# Shaping a minibinder against TRM112

The target was the multifunctional methyltransferase subunit TRM112-like protein.

Target sequence: MKLLTHNLLSSHVRGVGPRGFPLRLQATEVRINPVEFNPDFVARMIPKVEWAALLEAADTLHLVEVPKEPTEGYVNDETFLRKMHHVLLEVDVLEGTLQCPESGRVFPISRGIPNMLLNDEETET

Starting minibinder: MKDVIRLLREKYGFRVLEEEDDAVILRNARLGVQIEIYASGSGFYFILFAYDPKKMKDERVFFRLQENIVNDIRRLTPGSTIVTEVVQIQIPSQ

Here is the predicted structure of the unmutated complex.
């Protein structure tokens, strides 16, 4: 699971409610998978990132020097865009967990795939 | 993005649920798959949501589907960067 996917899950999984909260990430295995740098793509994704959620996930993974916020003029800042490219797209959580901070439910990440399928109908509300 | 959406609708039987300038959400309920695509210029971020556990018994089916779609997108947009992810998640019905 890439950190961009982790970030985007926060905006879709909880339905239409305005409850911005990150899924609590824990990792037991992380891999760096190189991805071809596309500055236009990275720049376009920056406004879609819930930055607080990214910082929390990055801290959990011990990623250093993640910018506290996008700098003004970041679209033309290759150092910033390459850093964000690495953090969002090249860090891959292969084994770990995602926890909903509201319900306390814990979901596994296995082979880079988050599994958040509900097994019981009793949790369907 | 228009050509990719047409491909997914016509070849793979997806229906568009939501479309924005740089993002689209599509679903094929028969396969139990939802696709979210974020695109800018020559870059695509493609998330396959496998949301029906009854249709998920063989994970290799999803990986083959994902691979086929990626190869078709590469043919439509030569030289594009394509990043893919798979997520297993129950999606609220609509």
């Amino acid at each position: 699971m890439k950190l961009l996917t982790h970030n985007l899950l926060s905006s879709h999984v909880r339905g239409v409610g305005p409850r911005g909260f990150p899924l609590r990430l824990q990792a037991t295995e992380v891999r760096i998978n190189p991805v071809e740098f596309n500055p236009d793509f990275v720049a376009r994704m920056i406004p879609k990132v819930e930055w607080a959620a990214l910082l929390e996930a990055a801290d959990t993974l011990h990623l250093v020097e993640v910018p506290k916020e996008p700098t003004e003029g970041y679209v033309n800042d290759e150092t910033f865009l390459r850093k964000m490219h690495h953090v969002l797209l090249e860090v891959d959580v292969l084994e770990g967990t995602l926890q909903c901070p509201e319900s306390g439910r814990v979901f596994p990440i296995s082979r880079g795939i988050p599994n958040m399928l509900l097994n019981d109908e009793e949790t369907e509300t | 993005m228009k050509d990719v959406i047409r491909l997914l609708r016509e070849k793979y039987g997806f229906r568009v649920l939501e479309e924005e300038d740089d993002a689209v959400i599509l679903r094929n309920a028969r396969l139990g798959v939802q696709i979210e695509i974020y695109a800018s210029g020559s870059g695509f971020y493609f998330i396959l949501f496998a949301y029906d556990p009854k249709k998920m018994k063989d994970e290799r089916v999803f990986f083959r589907l994902q691979e086929n779609i990626v190869n078709d997108i590469r043919r439509l947009t030569p030289g594009s960067t394509i990043v893919t992810e798979v997520v297993q998640i129950q999606i609220p019905s609509q």

All structures and binding effects described here were predicted by computation, and none was measured.

## The second helix and the strands

The first candidate, R60K in the binder's second helix, ranked about level with the starting design. Neither arginine nor lysine made lasting contact with the target, and the positive charge was preserved. The starting design remained the reference, the best design so far against which each change was judged.

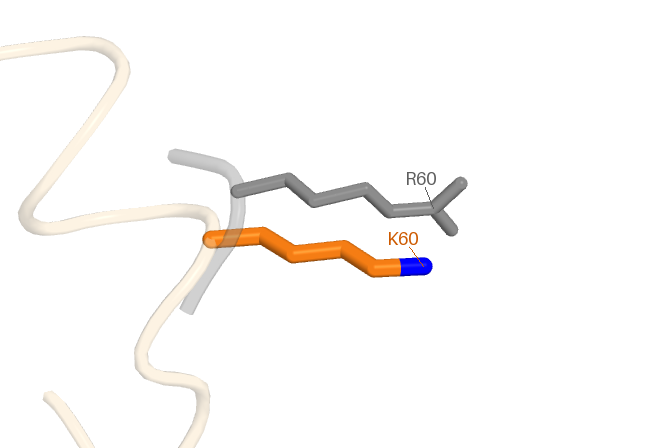
R60K, with the old side chain gray and the new one orange; target residues, blue in other close-ups, are too distant to appear. In every panel, a dashed line is a polar contact in that particular model; the text goes by what most predictions agree on, which may be fewer bonds.

E85F, in strand 5, was predicted to weaken binding greatly. The glutamate had rested against target M1, K2 and T5 and hydrogen-bonded to the K2 backbone. Phenylalanine kept none of this, and the binder shifted. Those contacts apparently outweighed any repulsion between the glutamate and nearby target D92.

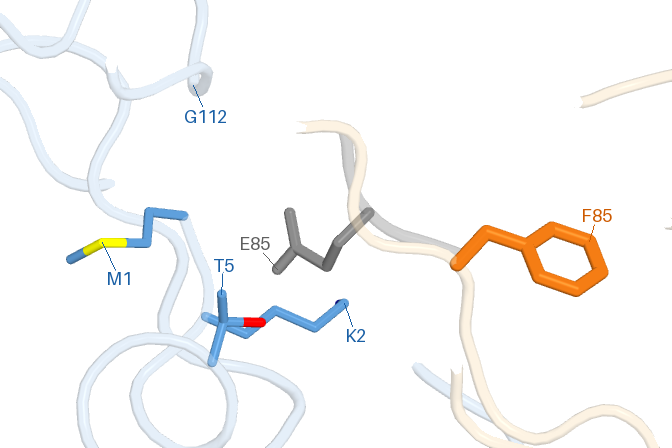
E85F beside target M1, K2, T5 and G112.

With I47A in strand 4, the design ranked lower. Isoleucine had only grazed target T5 and L8, but once it was shortened, binder Y45 lost its contact with target L89 and its hydrogen bond to the T5 backbone. The isoleucine may have helped position the strand.

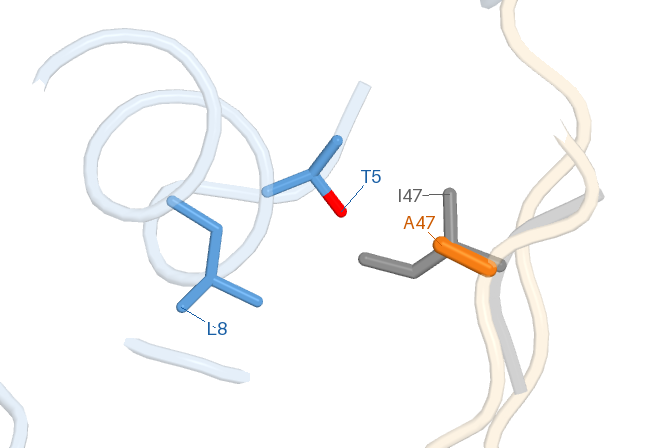
I47A near target T5 and L8.

I89V, in the loop after strand 5, was predicted to be harmless but no improvement. The shorter valine kept target M116 and lost target V13, suggesting that the latter contact mattered little.

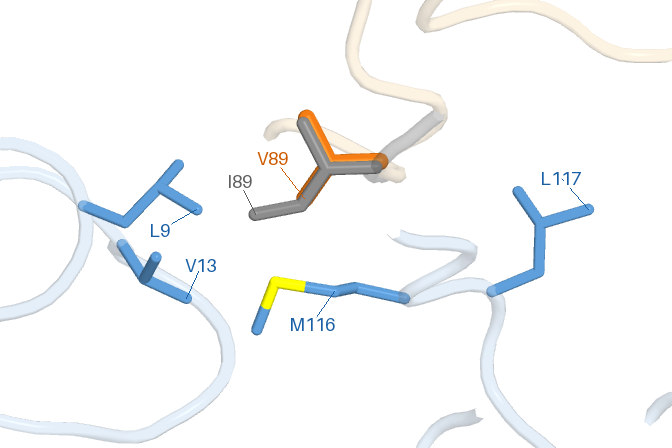
I89V among target L9, V13, M116 and L117.

Y45Q, in strand 4, made predicted binding much weaker. Tyrosine had nestled against target L4, F41 and L89 while hydrogen-bonding to both the side chain and backbone of T5. Glutamine still reached L4 and F41 but made neither bond. A flexible amide was probably a poor substitute for a ring in this oily patch.

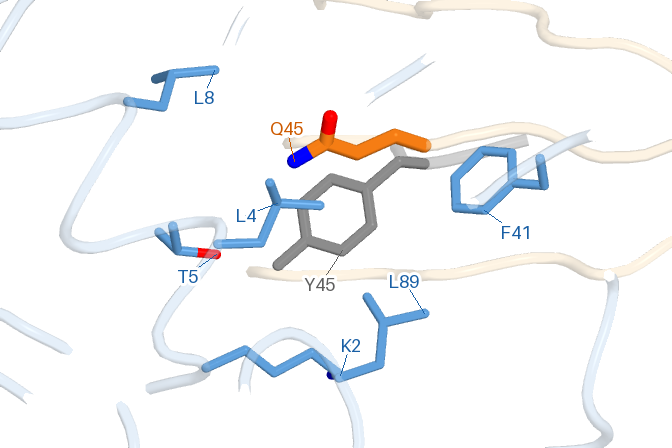
Y45Q with target L4, T5, L8, F41 and L89.

F44L+V87S, spanning strands 4 and 5, was predicted to be harmful. Position 44 had no stable contact either way. At 87, serine kept target P114 but lost L9, and binder E85 stopped packing against target T5. Reduced hydrophobic contact is a plausible cause, although neither change was tested alone.

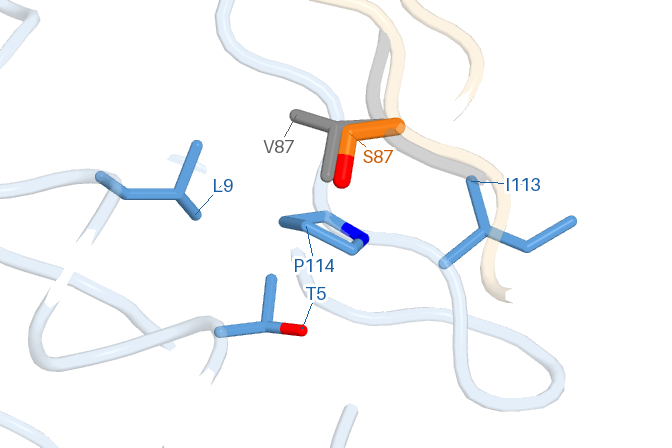
V87S near target T5, L9, I113 and P114.

## The terminal loop and the central strands

I89M ranked higher and became the reference. In the binder's terminal loop, methionine retained target M116 and reached H12 in place of V13, while neighboring binder Q88 gained a hydrogen bond to target N115. An unbranched, flexible side chain may have let this segment settle better than isoleucine or valine did.

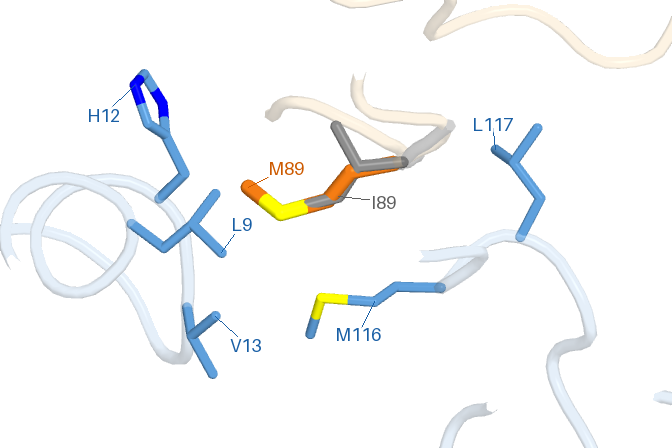
I89M among target H12, V13, M116 and L117.

Y45V+F49Q, both in strand 4, ranked far below that new reference. Valine touched target F41 and M45 but gave up L4, L89 and the hydrogen bonds to T5. Glutamine lost the contact binder F49 had made with target L9. The result echoed Y45Q, though this pair could not apportion the damage.

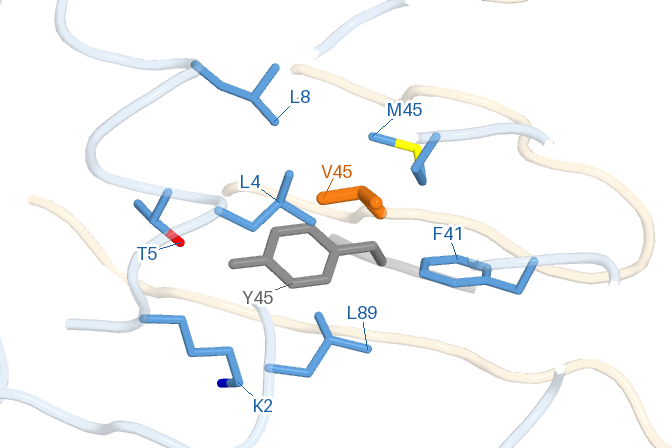
Y45V with target L4, T5, F41, M45 and L89.

A39S, in strand 3, left predicted binding essentially unchanged. Alanine brushed target F41, and serine brushed F41 and R44. The added hydroxyl found no hydrogen-bond partner on the target, and the change was not kept.

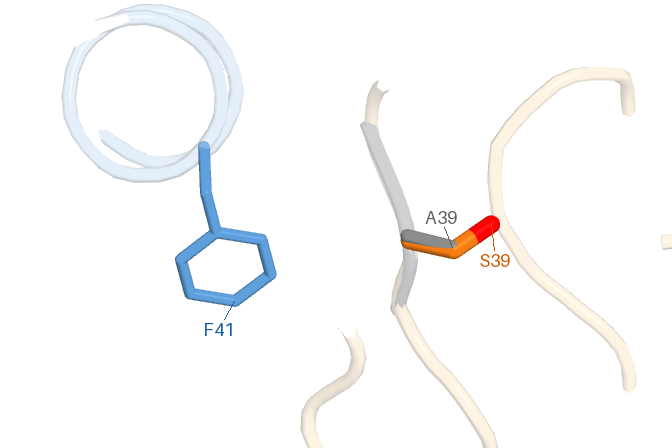
A39S beside target F41.

The strand 4 change F49S was predicted to be harmless, and the reference stayed. Serine lost the ring's contact with target L9. Elsewhere, binder Q90 gained a hydrogen bond to the target L118 backbone as binder Q88 lost its bond to target N115. This tolerance suggested that Y45V had been the costlier half of the earlier pair, although serine is not glutamine.

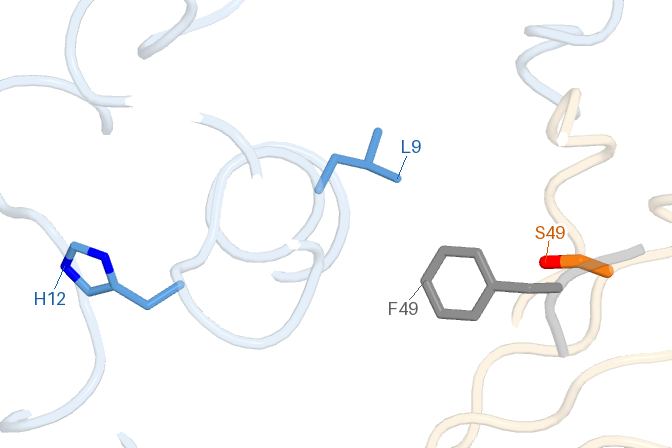
F49S near target L9 and H12.

S42N, in the loop between strands 3 and 4, ranked alongside the reference and was set aside. Both small polar side chains hydrogen-bonded to target N38, so they seemed to do the same job.

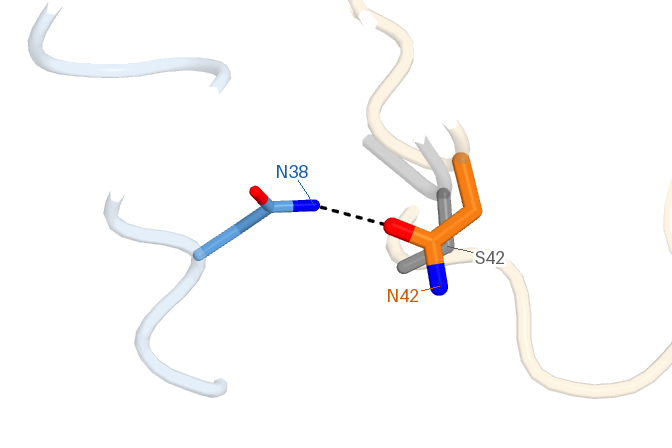
S42N beside target N38.

F63T+Q90N was predicted to strengthen binding, and both changes joined I89M in the reference. In helix 2, threonine only skimmed target I113, where phenylalanine had sat firmly. In the terminal loop, asparagine kept target L117, added contact with L118 and hydrogen-bonded to its backbone. The shorter amide may have suited that spacing. However, binder E18 also gained a salt bridge to target R14, and binder M89 left target H12, so the effects were widespread and neither change could take sole credit.

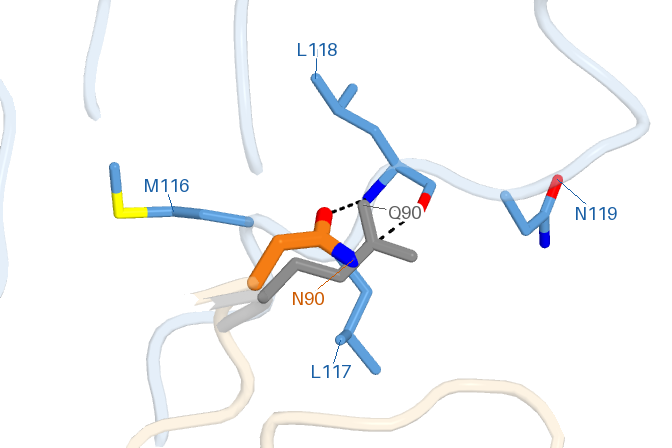
Q90N alongside target M116, L117, L118 and N119.

G43N, at the start of strand 4, made no appreciable difference to the ranking and was not adopted. Asparagine lay against target N38 and F41, which glycine had scarcely reached. Hydrogen bonds appeared elsewhere while other contacts disappeared, so filling this space brought no net predicted benefit.

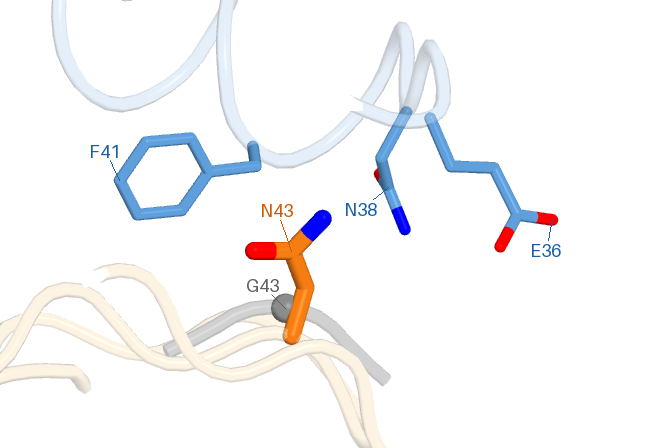
G43N near target E36, N38 and F41.

## The charged rim and the patch around target F41

With E59G in helix 2, predicted binding was weaker. Glutamate had formed a salt bridge with target R111 and leaned against I113, and glycine could do neither. Glycine also tends to destabilize helices, which may have added to the cost.

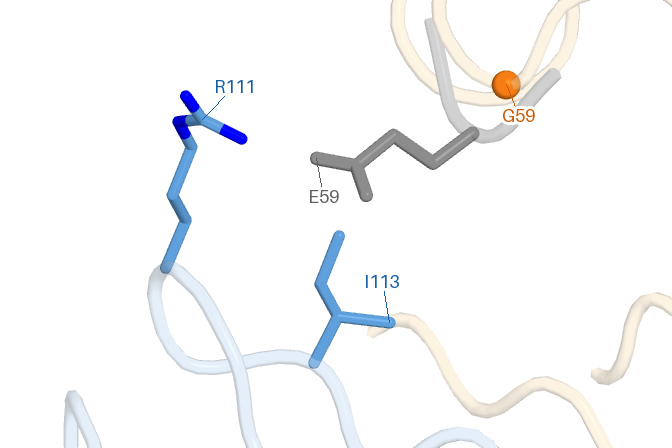
E59G near target R111 and I113.

Y38L, in strand 3, was predicted to be helpful and was carried forward. Tyrosine had contacted target L8, F41, M45 and K48. Leucine kept the hydrophobic partners and exchanged K48 for L4. The binder shifted, with its E20 now forming a salt bridge to target K48 and its Y45 losing target L4. A smaller, wholly nonpolar side chain may have fitted the patch better while leaving the lysine to a charged partner.

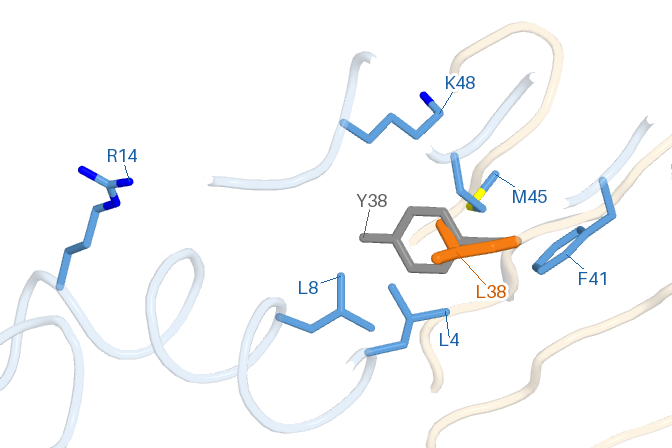
Y38L among target L4, L8, F41, M45 and K48.

E20Q+M89Y ranked about the same as this updated reference and was not kept. In strand 1, glutamine replaced the salt bridge to target K48 with a hydrogen bond. In the terminal loop, tyrosine settled against target M116, which methionine by now only grazed, but binder V87 lost its own contact there. These trades may have roughly cancelled.

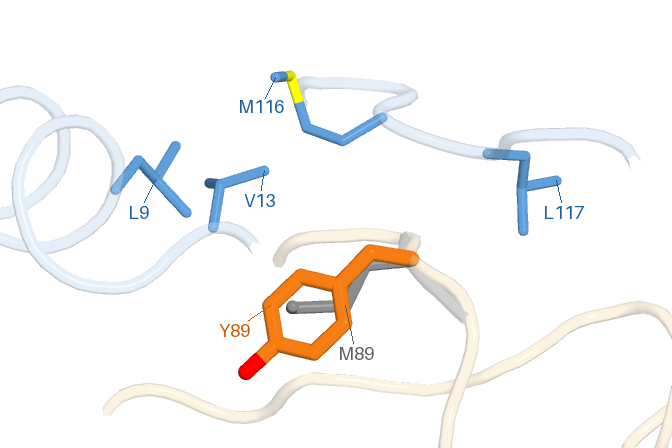
M89Y among target L9, V13, M116 and L117.

S40Y+P53V was predicted to be neutral, leaving the reference in place. On strand 3, serine had touched target D40 and F41, whereas tyrosine spread across F41, R44, M45 and K48. Loop position 53 met target L117 with either residue. Binder L38 lost target M45, so the larger ring may partly have displaced existing packing.

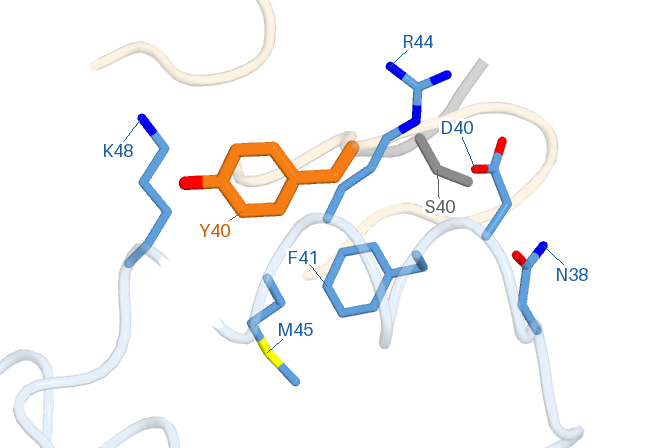
S40Y with target D40, F41, R44, M45 and K48.

## The loops beside the target's tail

K54S+N90Y was predicted to weaken binding sharply. Both original loop residues had hydrogen-bonded to the backbone of target L118. Serine made no lasting contact, tyrosine merely brushed target L117, and the binder moved, losing the salt bridge between its E20 and target K48. The bonds to the tail may have steadied the whole interface, although the two changes were not separated.

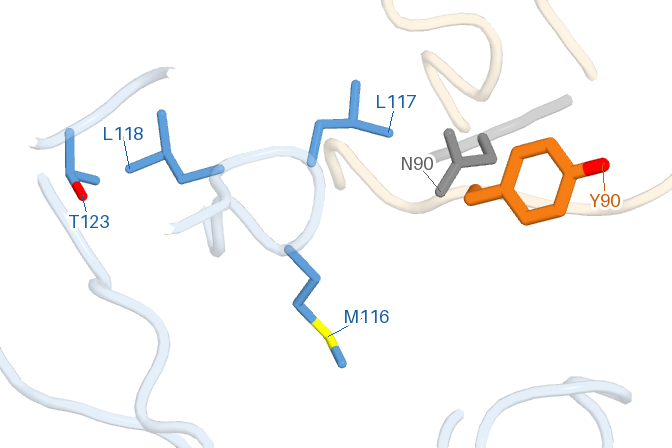
N90Y near target M116, L117, L118 and T123.

## The whole interface

The best design combined Y38L+F63T+I89M+Q90N. It ranked far higher than the start, and its interface was predicted with confidence.

Final minibinder: MKDVIRLLREKYGFRVLEEEDDAVILRNARLGVQIEILASGSGFYFILFAYDPKKMKDERVFTRLQENIVNDIRRLTPGSTIVTEVVQMNIPSQ

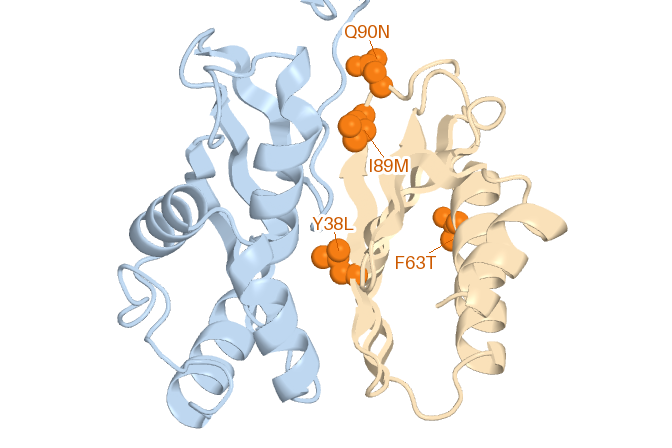
The final complex, with the target pale blue, the binder pale orange and side chains that differ from the start as orange spheres.

The predictions favored hydrophobic cover for target L4, L8, F41 and M45, with leucine preferred over tyrosine at binder position 38. Strand 4 needs more careful reading. Earlier candidates favored keeping binder Y45 and I47, yet in the final model binder F44, F46 and L48 supplied that strand's contacts. Large aromatic or aliphatic side chains seemed useful along it, but which ones faced the target depended on the modelled arrangement.

Along binder strand 5, the favored pattern was glutamate at 85 bonding to target K2 and T5, and a nonpolar valine at 87 against target L9 and P114. Binder Q88 paired its backbone with target P114 and M116. Beyond it, the predictions favored flexible methionine at 89, and hydrogen-bonding side chains at 90 and 54, here asparagine and lysine, to meet the target L118 backbone. At the rim, acidic binder E20 and D22 faced target K48 and R44, though glutamine at 20 was tolerated in a paired change.

The predictions argued against phenylalanine at binder position 85, alanine at 47, glycine at 59, the tested replacements of Y45, and the pairs F44L+V87S and K54S+N90Y. Extra bulk at 40 or 43 brought no clear gain. Overall, they favored a fitted hydrophobic center flanked by polar side chains that reach the target's backbone.